# Side-chain chemistry of a minibinder against a yeast elongation factor 1 gamma homolog

This site asks a binder to cover aliphatic and aromatic side chains spread over several helices while accommodating the charged and polar groups beside them. Burying nonpolar surface is generally favorable, but crowding it, or taking water from a polar group without supplying a partner, has a cost. The target is the GST C-terminal domain of a putative elongation factor 1 gamma homolog from Saccharomyces cerevisiae.

Target sequence: DFKTRADILRWESLSNSDFLNEVCEVFFPLIGVKPYNATEFKAARENVDTIVSLYEKRLKKQQYLVCDDHETLADLISAAAFSLGFISFFDETWRSKHPEVTRWFNRVIKSRFFEGEFESFKMCETEMQPIK

Starting binder, a helical design of 86 residues: MTEEERFEREFKEWLEESLEKMRKLLLENLGFTEEEVQALIEYRRKNTKNSKEILQGRRIAKERAKTDPKGEGLVRALDAIMLIRA

Predicted complex (target, then binder):
């Protein structure tokens, strides 16, 4: 279905560019790949939450990003990006404010398409602190 | 062999492995045509922003995994990222 494939590419593009870039701006300082800068870190955190609101809004209406009853490439690509957050700074407080993406993430990482990559995955309880 | 040469080889191997997984997923499980898949793969190969940093993060996470259980989870998350390169 052309419309379905176009929707998949649209959400995939958002996740593969805007969202991943902002998530990485937070994640890389947390694990020591890049130096910490407080102003840039704070801005990236805010940008992540702004973008996440689009996902939360969509997932209030349906179980998956494109379809209501099954996952697509959009879900797989997006969940991989979200996993960087859930392992490092989307902690319990954050998750309580974003229940739809949290529920969706837990559903999607069980997909056979991930070939068990998330079998031992555990979300962070408290956000990691950057190496200052 | 220098550490830089080893890193570049590892990056190229990682990139090609991830593109092959994406190709299989699109063709075999999501019903894309060969032409659509080839175009998406070519686009992804040209758009590797953050890919080297992601691989470097994976190396850091593997070291962390030797003494911290959270390190394995970081490695798995970073391995899953291949489908979302910008």
């Amino acid at each position: 279905d052309f419309k379905t494939r176009a929707d998949i590419l649209r959400w995939e593009s958002l996740s593969n560019s805007d969202f991943l870039n902002e998530v990485c701006e937070v994640f890389f300082p947390l694990i020591g790949v890049k130096p910490y800068n407080a102003t840039e870190f704070k801005a990236a955190r805010e940008n992540v939450d702004t973008i996440v609101s689009l996902y939360e809004k969509r997932l209030k209406k349906q179980q998956y990003l494109v379809c209501d009853d099954h996952e697509t490439l959009a879900d797989l690509i997006s969940a991989a990006a979200f996993s960087l957050g859930f392992i490092s700074f989307f902690d319990e407080t954050w998750r309580s404010k974003h229940p739809e993406v949290t529920r969706w993430f837990n559903r999607v990482i069980k997909s056979r398409f991930f070939e068990g990559e998330f079998e031992s995955f555990k979300m962070c309880e408290t956000e990691m602190q950057p190496i200052k | 062999m220098t550490e830089e040469e080893r890193f570049e080889r590892e990056f190229k191997e990682w990139l090609e492995e991830s593109l092959e997984k994406m190709r299989k997923l699109l063709l075999e499980n999501l019903g894309f045509t060969e032409e659509e898949v080839q175009a998406l793969i070519e686009y992804r190969r040209k758009n590797t922003k953050n890919s080297k940093e992601i691989l470097q993060g994976r190396r850091i996470a593997k070291e962390r995994a030797k003494t911290d259980p959270k390190g394995e989870g970081l490695v798995r998350a970073l391995d899953a990222i291949m489908l979302i390169r910008a």

All structures and binding outcomes here are computed predictions, and none comes from an assay. Mutations are always in the binder, and each variant is compared with the baseline, meaning the best design so far.

## A86I

Binder A86, the last residue of the chain, has no consistent contact with the target. With isoleucine there, the variant scores level with the baseline and is set aside. I86 reaches target L73 and I77 and makes a backbone hydrogen bond to target N16, but these contacts bring no net benefit in this background.

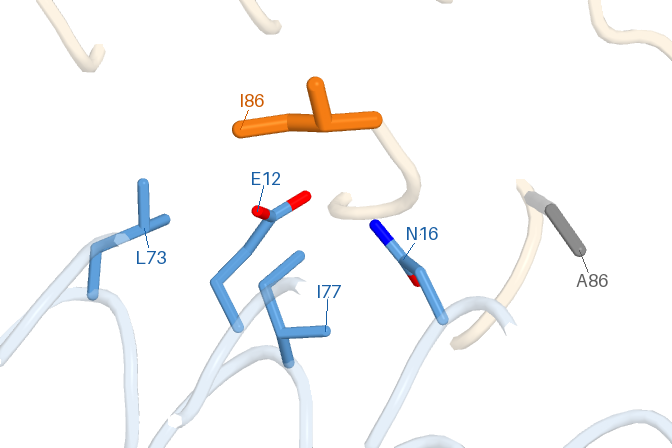
A86I near target E12, N16, L73 and I77, with the old side chain gray, the new one orange and target residues blue. These views use one predicted model apiece and draw its polar contacts as dashes; the text counts only contacts that most of the models share.

## I54E

In binder helix 3, I54 rests against target F28. Glutamate leaves the predicted stability about the same, so I54 stays. E54 still touches F28, although the hydrogen bond from binder N50 to target N21 disappears. Glutamate's methylene groups may be enough for this contact.

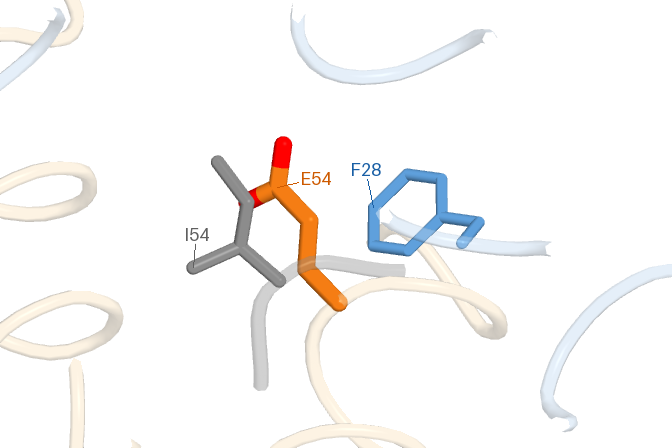
I54E beside target F28.

## L30F+I84L

Binder L30, in the loop after helix 1, touches target L73, while I84 in helix 4 meets target L20, I77 and A81. Together the mutations are predicted to stabilize the complex, and both enter the baseline.

F30 spans target L73, L76 and F113, and binder L84 contacts target L76, I77, A80 and F114. They plausibly cover this hydrophobic patch more completely, though neither can be credited alone.

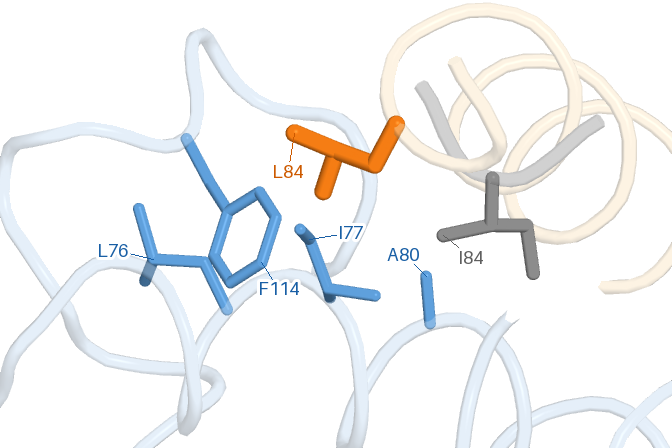
I84L, one of the paired mutations, among target L76, I77, A80 and F114.

## Q56I

Binder Q56 in helix 3 lies against target V33. The isoleucine variant scores about even with the baseline and is not kept. I56 touches the same valine and finds no new partner, so extra hydrophobicity seems to add little here.

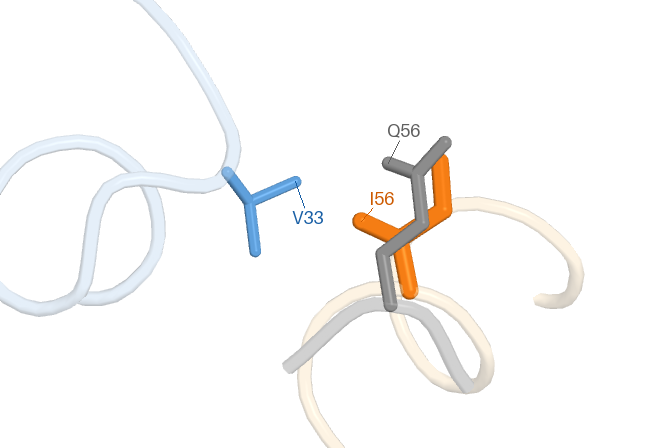
Q56I next to target V33.

## L84V

Binder L84 sits among target L76, I77, A80 and F114. Shortening it to valine makes no appreciable difference to the prediction, and leucine remains. V84 retains only target L76 and I77, which suggests that the longer reach is dispensable in this background.

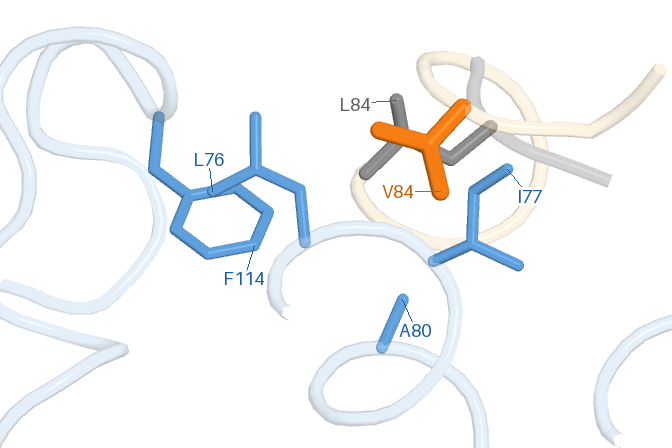
L84V with target L76, I77, A80 and F114.

## A86I on the L30F+I84L background

Binder A86 now just grazes target N16. This time isoleucine scores above the baseline and is carried forward. I86 again contacts target L73 and I77, while binder A77 gains target F121.

Since I86 has the same hydrophobic partners as before, they do not explain the difference. Perhaps F30 and L84 in the binder position the chain end more favorably. A neutral mutation can deserve another test once its surroundings change.

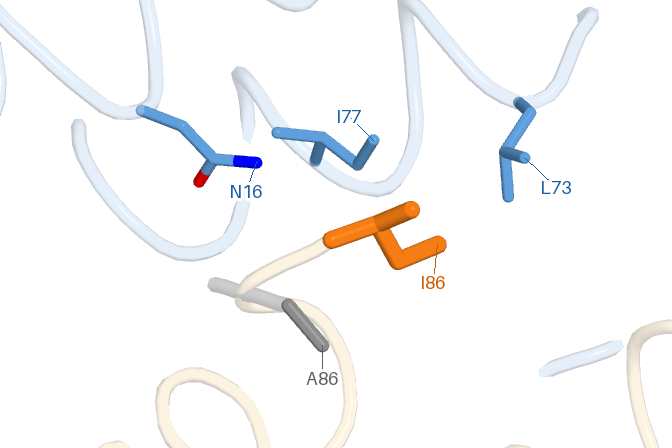
A86I near target N16, L73 and I77.

## I81V

From binder helix 4, I81 contacts target L20, A80 and L84. Valine is predicted to stabilize the complex and joins the baseline. V81 keeps all those partners, so the contacts give no clear reason. Having one carbon fewer may let the helix settle more comfortably against the target.

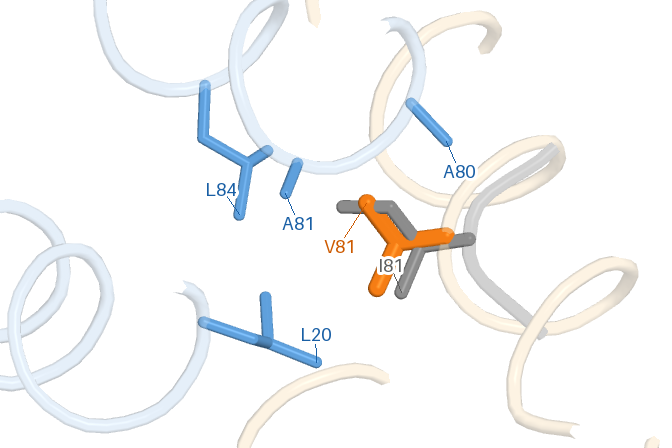
I81V among target L20, A80, A81 and L84.

## N50L

Binder N50 in helix 3 hydrogen-bonds to target N21 and touches target F28. The leucine variant scores above the baseline and replaces it.

L50 gives up the hydrogen bond, keeps F28 and adds target L20. Farther along the helix, binder E53 forms a salt bridge with target K34. Nonpolar burial probably outweighs a hydrogen bond that water could also supply, though the neighboring adjustments may contribute.

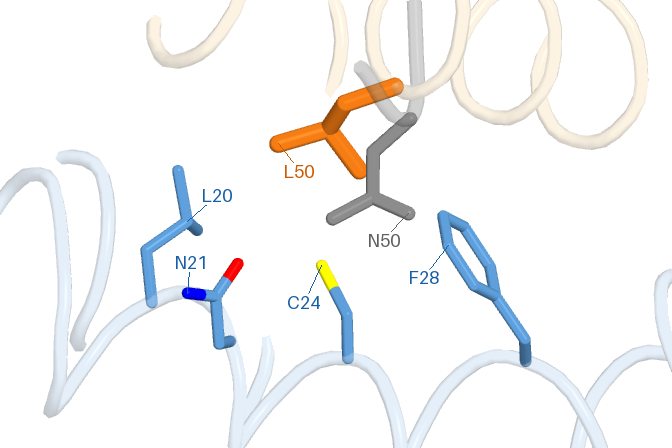
N50L with target L20, N21, C24 and F28.

## F30G

The ring of binder F30 covers target L73, L76 and F113. Replacing it with glycine is predicted to destabilize the complex, so F30 stays. G30 only brushes L73. Binder I86 also loses that leucine, and binder L84 loses a backbone hydrogen bond to target N16. The ring likely both covers the patch and helps seat the binder's C-terminus.

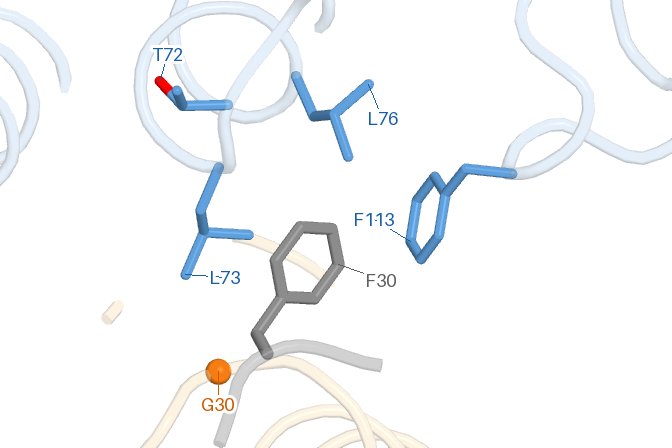
F30G beside target T72, L73, L76 and F113.

## L78A

Binder L78 in helix 4 leans on target F27 and L84. The alanine variant scores below the baseline and is dropped. A78 no longer reaches F27 and has only marginal contact with target L84, probably leaving a hydrophobic space underfilled.

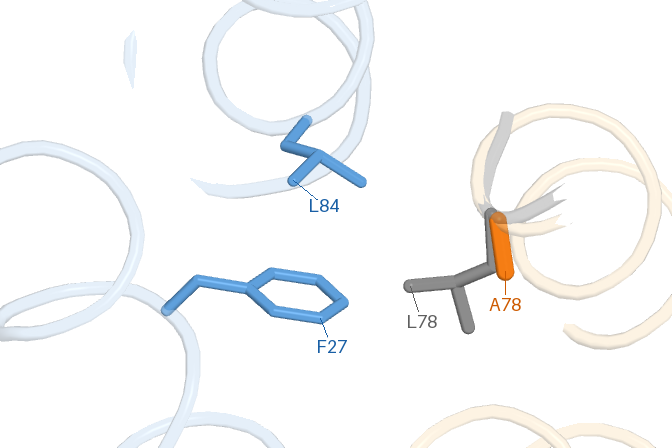
L78A facing target F27 and L84.

## L74E

One helical turn earlier, binder L74 touches target F27 and I87. Glutamate scores roughly level with the baseline, which keeps its leucine. E74 holds on to I87 but loses F27. This position may be exposed enough for the carboxylate to stay in water, so a hydrophobic contact alone does not mark a residue as essential.

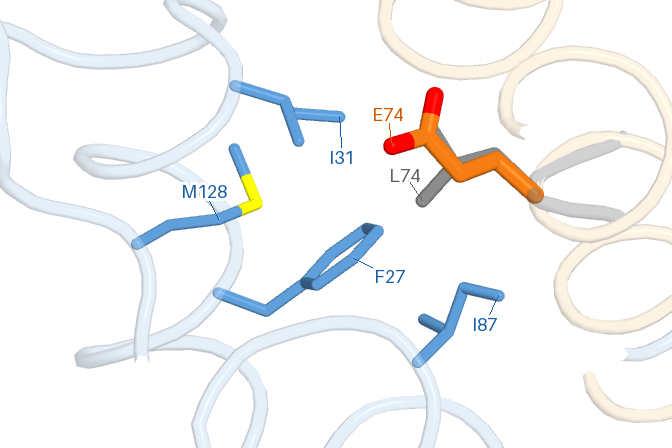
L74E near target F27, I31, I87 and M128.

## F30R

This mutation puts arginine where binder F30 meets target L73, L76 and F113. It scores below the baseline and is not retained. R30 makes no lasting target contact, and binder L26 and N29 lose target L73 and F113, respectively. Taken with glycine, this suggests that the patch needs nonpolar bulk, which a long charged side chain cannot replace.

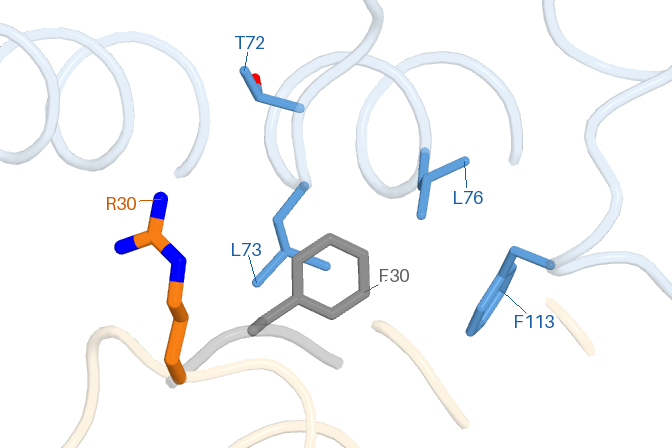
F30R with target T72, L73, L76 and F113.

## A77V

Binder A77 in helix 4 sits against target S83. Predicted stability is essentially unchanged with valine, and alanine stays. V77 adds target L84, I87 and F121, but binder L78 loses target L84, and binder Q56 and I60 lose target V33 and G32, respectively. The local gains may be offset by these losses.

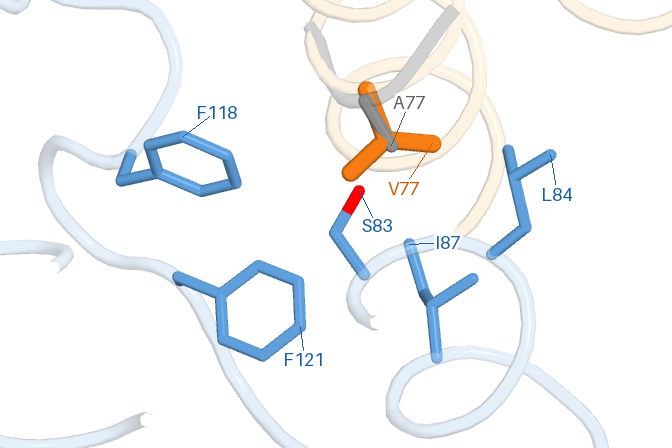
A77V among target S83, L84, I87, F118 and F121.

## F32Y

Binder F32, in the same loop as F30, touches target L73. Tyrosine is predicted to stabilize the complex and is carried forward. Y32 has the same partner, leaving the gain unexplained by contacts. Its hydroxyl might suit a partly solvated spot near target E12, but no hydrogen bond to that residue is established.

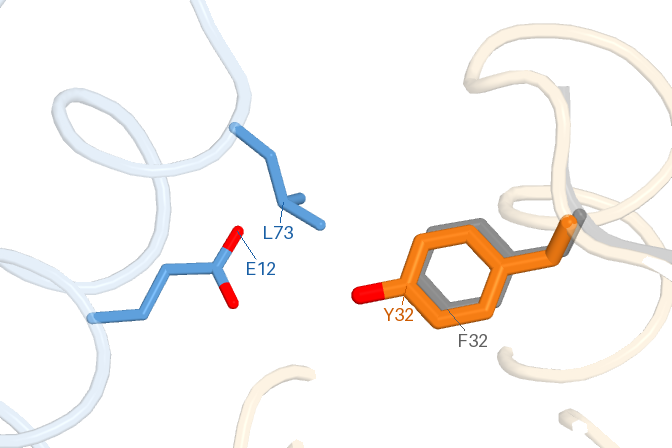
F32Y near target E12 and L73.

## K70Y+V81H

In binder helix 4, K70 touches target I87, and V81 fits against target L20, A80 and L84. The double variant scores far below the baseline, and neither mutation is kept.

Y70 retains I87, hydrogen-bonds to its backbone and adds target C124, whereas H81 keeps only target L20. A bulky, polar imidazole may fit poorly where even isoleucine scores below valine. That makes V81H the likelier cause, but neither mutation is tested alone.

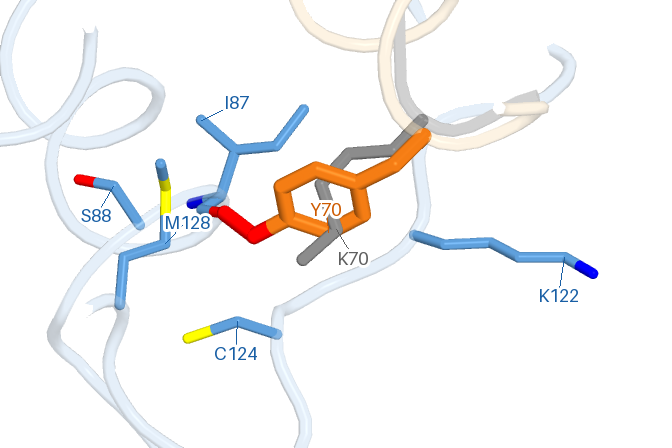
K70Y, one of the paired mutations, with target I87, S88, K122, C124 and M128.

## I86L

Binder I86 lies against target L73 and I77. Leucine scores on a par with the baseline, so isoleucine remains. L86 reaches the same residues, suggesting that the branching of the side chain matters little at this end of the binder.

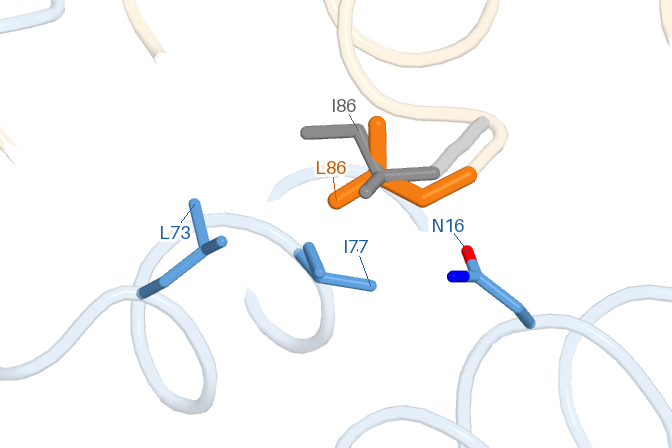
I86L beside target N16, L73 and I77.

## L26F+I86K

Binder L26 in helix 1 touches target L73, and binder I86 touches target L73 and I77. The pair of mutations leaves predicted stability about where it is, and the baseline stands.

F26 keeps L73. K86 loses it but retains I77, forms a salt bridge with target E12 and makes a backbone hydrogen bond to target N16. Polar interactions may compensate for lost packing, or the two mutations may offset each other.

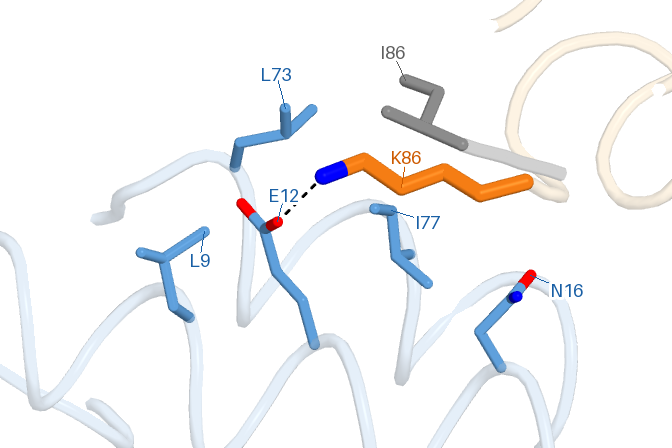
I86K, one of the paired mutations, near target L9, E12, N16, L73 and I77.

## The resulting design and what the target favors

The best design overall carries L30F+F32Y+N50L+I81V+I84L+A86I. It scores far above the starting binder, and its interface is predicted with confidence.

Final sequence: MTEEERFEREFKEWLEESLEKMRKLLLENFGYTEEEVQALIEYRRKNTKLSKEILQGRRIAKERAKTDPKGEGLVRALDAVMLLRI

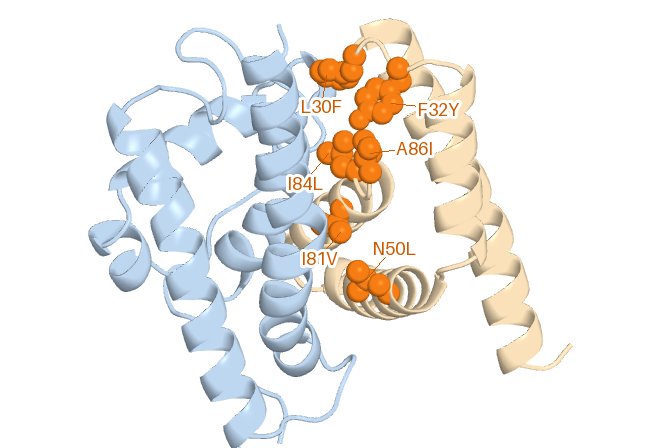
The whole final complex, with the target pale blue, the binder pale orange and side chains that differ from the start as orange spheres.

The predictions favor a mostly hydrophobic interface with side chains sized to each position. Binder helix 4 carries much of it, with leucine at 78 to reach target F27 and L84, a compact valine at 81 against target L20, A80 and L84, and an aliphatic residue at 84 over target L76 and I77.

Around target L73, the favored binder residues are phenylalanine at 30, tyrosine at 32 and isoleucine or leucine at 86, although the benefit at 86 depends on the background. In helix 3, leucine at 50 is favored for covering target L20 and F28. Binder positions 54, 56, 74 and 77 tolerate the substitutions tried without improving.

The predictions argue against glycine or arginine at binder position 30, trimming 78 to alanine, and especially combining tyrosine at 70 with histidine at 81. Added contacts alone do not reliably raise predicted stability, so judge each mutation by its fit and by what its neighbors lose.